Client: Here is my target, a lipid/polyisoprenoid-binding YceI-like domain-containing protein from Actinomycetes: MSIPAATYAIDASHSEVAFTIRHAGIAKVRGRFTEFSGEIVVAEDLAASSANVTIAASSVDTGNAQRDGHLKTSDFFSVDERPEWTFVSSSASGSGDEFTLAGDLTINGITKPVELDVEYNGTNVDAYGVTRVGFSGTTEIAREAFGITWNAPLEAGGFLLGDKVKIFLEISATKA

And here is the starting minibinder, 79 residues long: SEELIRAFFRSFDELKKLKDKYTAVQFIGEAIKLFFKFQAKNSDKLSELEFDDVFDNAIDQAYMLFLPELREMNRKRRQ

What does the site look like?

Consultant: The target offers strand residues from His23 to Arg30, a helix bearing Gln66, Arg67 and His70, and loops that include Asp75 and the stretch from Thr149 to Leu160. The binder lays helix 3 across them, with helix 2 alongside. All structures and binding effects here are computed predictions, not experimental measurements. Each trial is built on and compared with the reference, the best design so far.

Client: What happens with F36W+R77Q?

Consultant: Predicted binding is sharply reduced. In the reference, Phe36 on binder helix 2 rests against target Ile26, and Arg77 on helix 3 hydrogen-bonds to the backbone of target Thr149. The variant cannot be placed reliably, so its contacts are unknown, and neither mutation can be blamed alone.

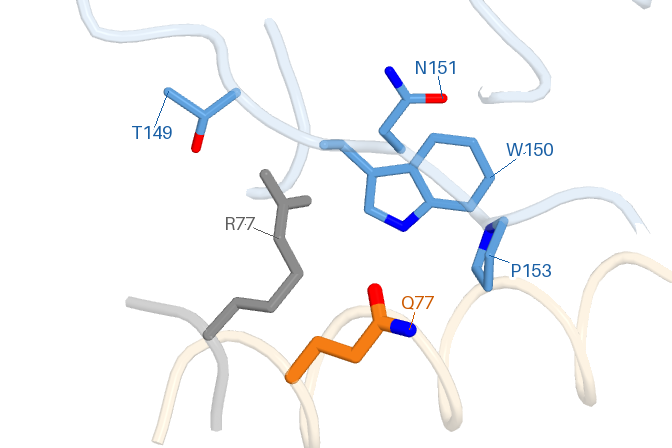
R77Q near target Thr149, Trp150 and Asn151, with the old side chain gray, the new one orange and target residues blue. Throughout, dashed lines are the polar contacts of just the one model drawn; the text follows the consensus of the predictions, so the two can differ.

Client: And I32A?

Consultant: It scores far below the reference. Binder Ile32, on helix 2, only grazes target Ala24 and Leu154, yet with alanine no dependable complex emerges. Such light contacts hardly explain the loss. Isoleucine may support the binder's own packing, though that is an inference.

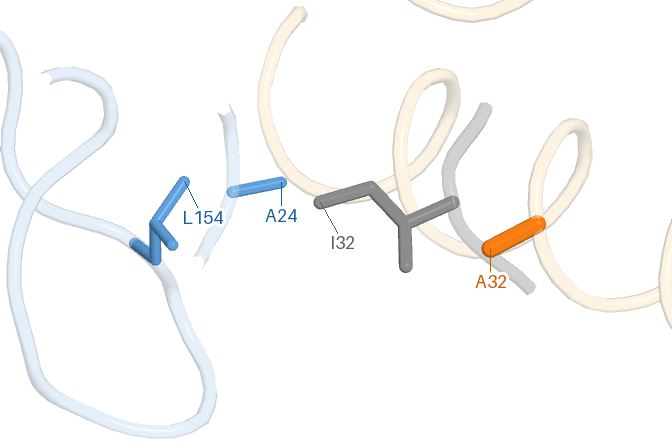
I32A beside target Ala24 and Leu154.

Client: How does R78H fare?

Consultant: Predicted binding is essentially unchanged. Arg78, at the end of binder helix 3, brushes target Asp75 and Thr149, while histidine hydrogen-bonds to Thr149. A bond at the rim may gain little because water competes for it. The starting design remains the reference.

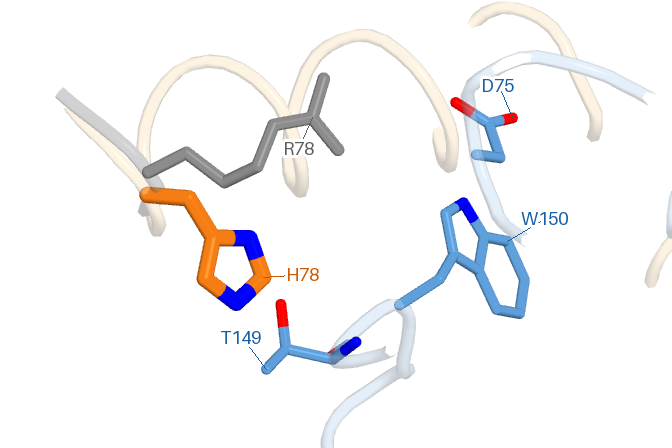
R78H with target Asp75, Thr149 and Trp150.

Client: What about Q26R?

Consultant: The calculation strongly disfavors it. Gln26 on binder helix 2 has only a glancing contact with target Glu155. Arginine might seem a natural partner for that acid, but the variant has no trustworthy bound arrangement, and the contacts don't reveal why.

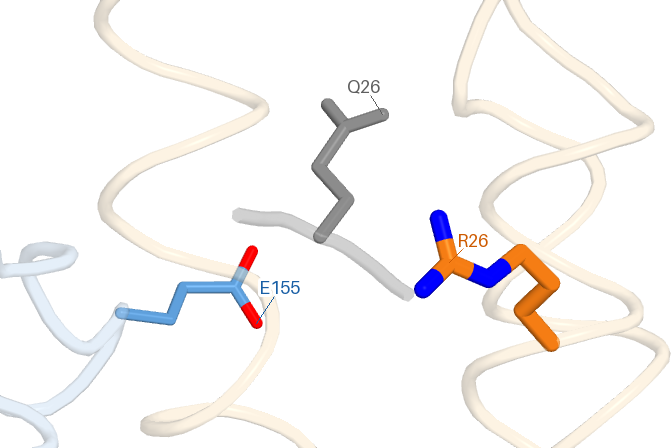
Q26R near target Glu155, with the variant laid onto the earlier design's pose.

Client: What does L49D+R78N do?

Consultant: This pair is predicted to bind more tightly and becomes the reference. Leu49 on binder helix 3 scarcely reaches target Arg30, whereas aspartate forms a salt bridge with it. Binder Asn78 keeps only a light touch on target Thr149, and binder Asp56 gains packing against target Val29. Matching the charge of Arg30 is a plausible reason, but neither mutation is tested alone.

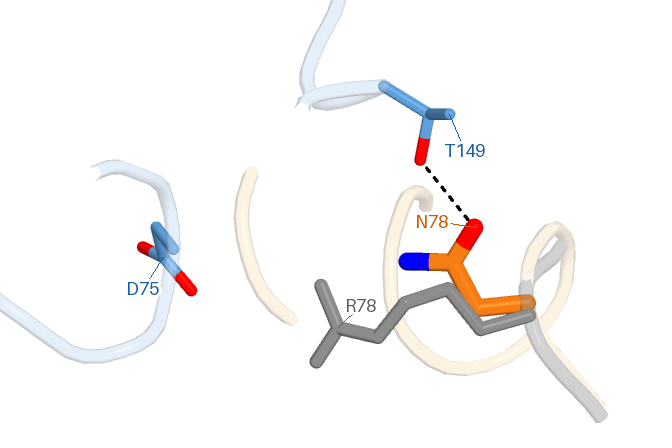
R78N beside target Asp75 and Thr149.

Client: How about Y63T?

Consultant: It scores above the reference and is carried forward. Tyr63 on binder helix 3 lies against target His70, while threonine packs against target Trp150. Elsewhere, binder Ile28 gains contact with target Leu160, and binder Asp56 loses its salt bridge to target Arg67. A compact side chain may let the binder settle better against the long loop.

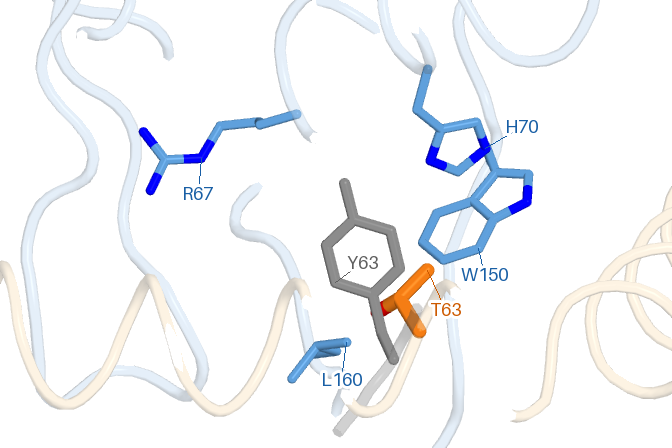
Y63T among target Arg67, His70, Trp150 and Leu160.

Client: What comes of Q26N?

Consultant: It scores level with the reference and isn't kept. The shorter amide turns the binder's faint contact with target Glu155 into a hydrogen bond, with no evident benefit. This position tolerates either neutral amide, though not the longer, charged arginine.

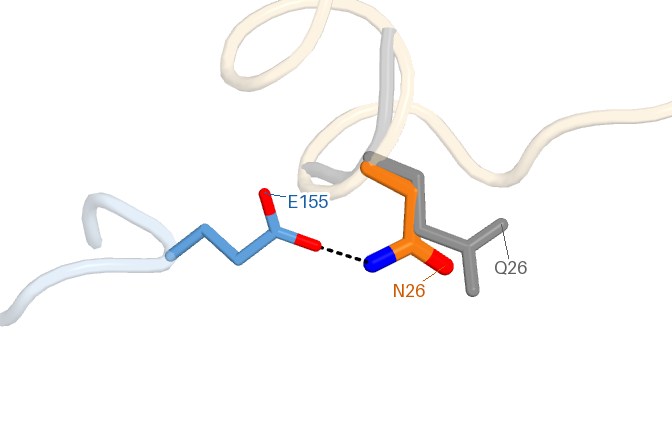
Q26N next to target Glu155.

Client: And M64T?

Consultant: Predicted binding is reduced, so methionine stays. Met64 on binder helix 3 spans target Gln66 and His70, but threonine reaches only Gln66. Binder Asp56 regains its salt bridge to target Arg67 without making up the difference. The long, flexible side chain probably covers this target helix better.

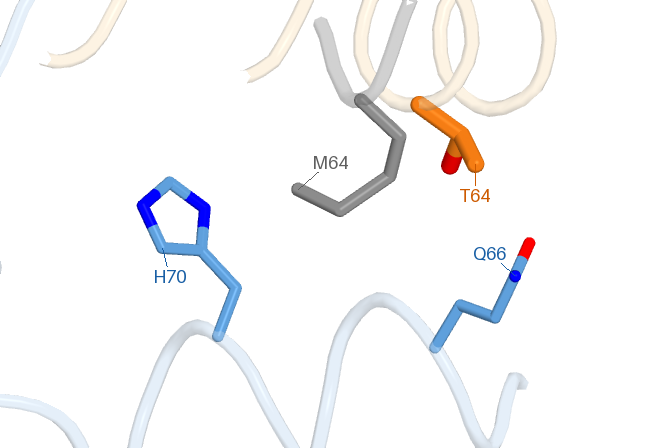
M64T with target Gln66 and His70.

Client: What is the result for N74M?

Consultant: It is heavily disfavored by the calculation. Asn74 on binder helix 3 leans on target Trp150 and hydrogen-bonds to the backbone of Asn151. With methionine, the binder's placement becomes uncertain. Methionine lacks the amide that makes this bond, so I infer that a polar anchor is lost.

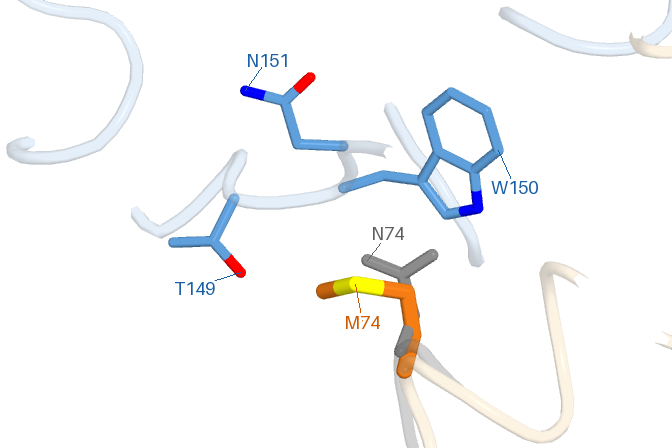
N74M near target Thr149, Trp150 and Asn151.

Client: How does F55L+D56E compare?

Consultant: It is predicted to bind more weakly and is set aside. On binder helix 3, Phe55 covers target His23, Ala24, Ile26 and Ala27, while leucine retains only Ile26 and Ala27. Binder Asp56 packs against target His23 and Val29 and hydrogen-bonds to His23. Glutamate keeps Val29 but trades His23 for a salt bridge with target Arg67. Both mutations withdraw from His23, which may explain the loss, but their effects can't be separated.

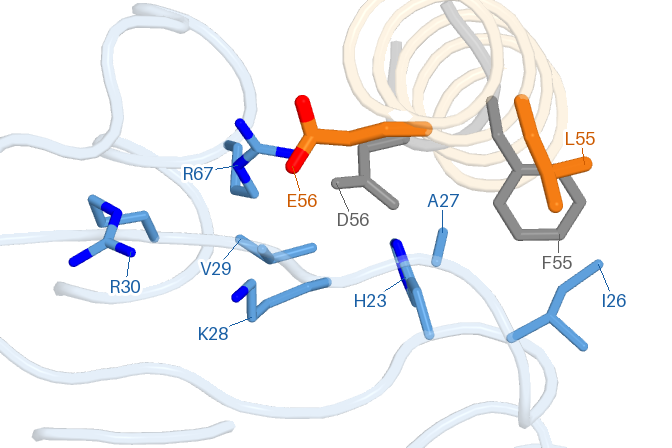
F55L+D56E facing target His23, Ile26, Ala27, Val29 and Arg67.

Client: What about N78T?

Consultant: The calculation shows no real preference, so Asn78 stays. Both binder side chains just skim target Thr149. Together with the histidine result, that suggests a permissive position at the helix end.

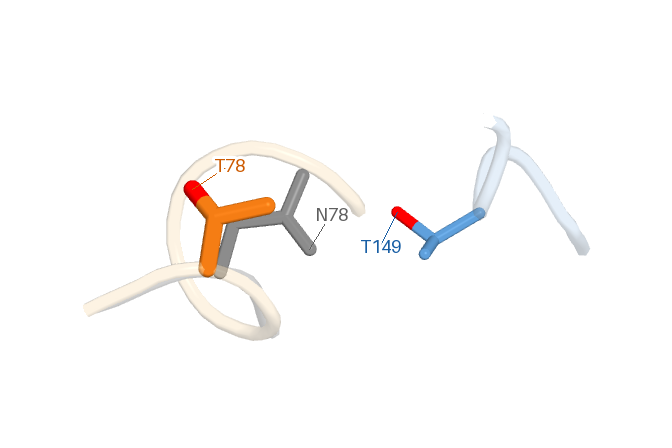
N78T beside target Thr149.

Client: What happens with R71H?

Consultant: Predicted binding holds about steady, and the reference keeps arginine. Arg71 on binder helix 3 packs against target Asp75 and forms a salt bridge with it. Histidine preserves the packing and supplies a hydrogen bond instead, so a polar partner seems sufficient here.

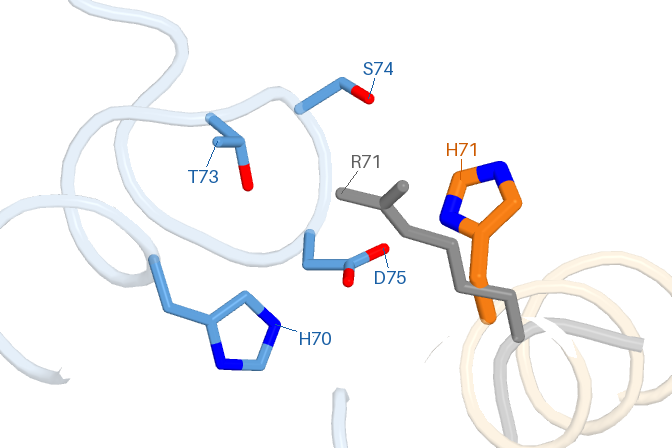
R71H with target His70, Thr73, Ser74 and Asp75.

Client: And I59M?

Consultant: Predicted binding is improved, making this the reference. On binder helix 3, methionine sits against target His23 and Leu160, just as isoleucine does. Binder Ile28 loses its packing on target Leu160, as does binder Leu67 on target His70. The contacts don't account for the gain, though an unbranched, flexible chain may fit the same space more comfortably.

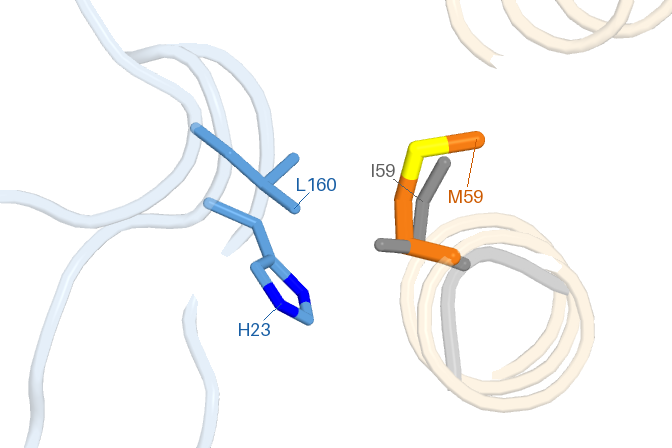
I59M beside target His23 and Leu160.

Client: How does N74H fare?

Consultant: It scores below the reference. Histidine packs against target Thr149 and Trp150 but lacks asparagine's bond to the Asn151 backbone. The binder also loses Val25's packing on target Pro153, Asp52's hydrogen bond to the target Lys28 backbone, and the bond Asn78 makes to target Thr149 in this reference. As with methionine, the asparagine amide appears hard to replace.

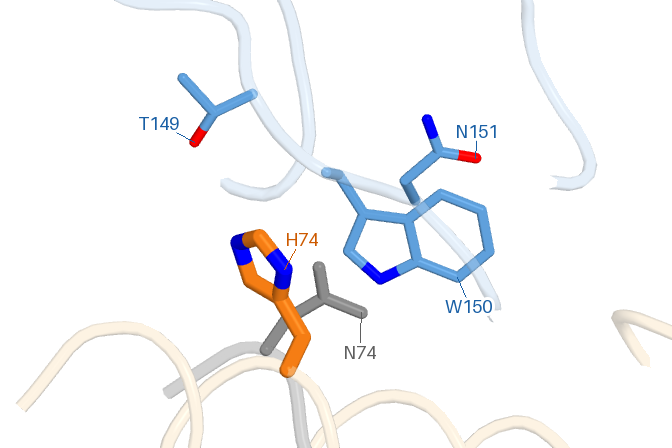
N74H near target Thr149, Trp150 and Asn151.

Client: What does I28W do?

Consultant: The variant is predicted to bind much more weakly. Ile28 on binder helix 2 lightly touches target Ala152, Leu154 and Leu160, while tryptophan presses against Ala152 and Leu160. Binder Asp60 gains a hydrogen bond to target Asn64, but binder Asp52 loses its bond to the target Lys28 backbone. The bulky ring may shift the binder, so closer local packing need not mean a better overall fit.

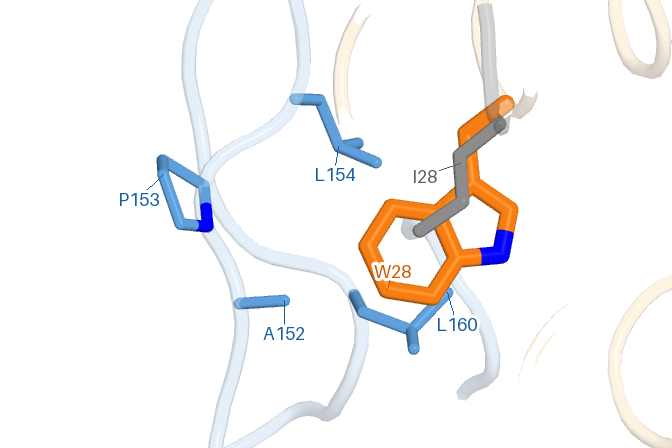
I28W among target Ala152, Pro153, Leu154 and Leu160.

Client: And T63S+L67V?

Consultant: The pair scores far below the reference. On binder helix 3, Thr63 by now only brushes target His70, Trp150 and Leu160, and serine keeps just the Leu160 touch. Binder Leu67 packs against Trp150, whereas valine merely grazes target His70, Asp75 and Trp150. Binder Leu70 gains contact with target Ala152, while Asp52 again loses its backbone bond. Thinner cover over Trp150 is a possible cause, though neither mutation is isolated.

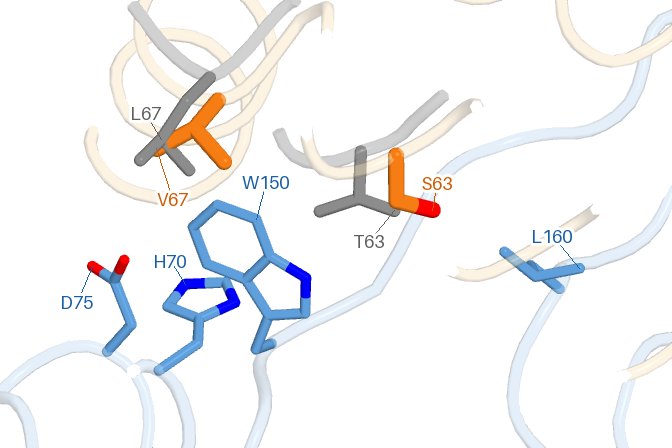
T63S+L67V with target His70, Asp75, Trp150 and Leu160.

Client: Which design comes out best overall?

Consultant: The one carrying L49D+I59M+Y63T+R78N. It scores far above the start, and its interface is predicted with confidence. Its sequence is: SEELIRAFFRSFDELKKLKDKYTAVQFIGEAIKLFFKFQAKNSDKLSEDEFDDVFDNAMDQATMLFLPELREMNRKRNQ

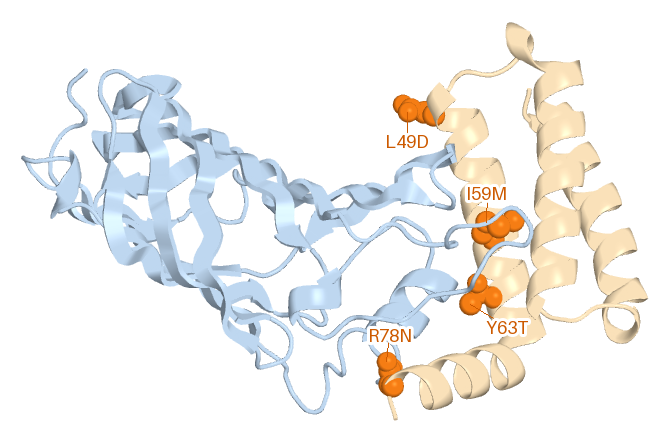
The whole final complex, with the target pale blue, the binder pale orange and side chains that differ from the start as orange spheres.

Client: So what does this target want from a binder?

Consultant: The predictions favor a long helix that combines nonpolar packing with well-placed polar groups. Binder Phe55 covers the target patch around His23 and Ile26, flexible Met59 meets His23 and Leu160, and Met64 reaches Gln66 and His70. Binder Leu67 and Leu70 pack against target Trp150, with threonine preferred over tyrosine at nearby position 63. From helix 2, Val25 and Phe36 add packing on target Pro153 and Ile26, respectively.

Among the binder's polar residues, Asn74 has the clearest support, bonding to the target Asn151 backbone. The favored design also directs aspartates at 49, 52, 56 and 60 toward target Arg30, the Lys28 backbone, His23 and Arg67, respectively, though none is tested alone. Binder position 71 accepts arginine or histidine opposite target Asp75, and 78 tolerates several polar residues.

On the binder, the predictions argue against arginine at 26, tryptophan at 28, alanine at 32, threonine at 64, and methionine or histidine at 74, as well as F36W+R77Q, F55L+D56E and T63S+L67V. They also counsel care on helix 2, where even residues that hardly meet the target can be sensitive to changes in size or charge.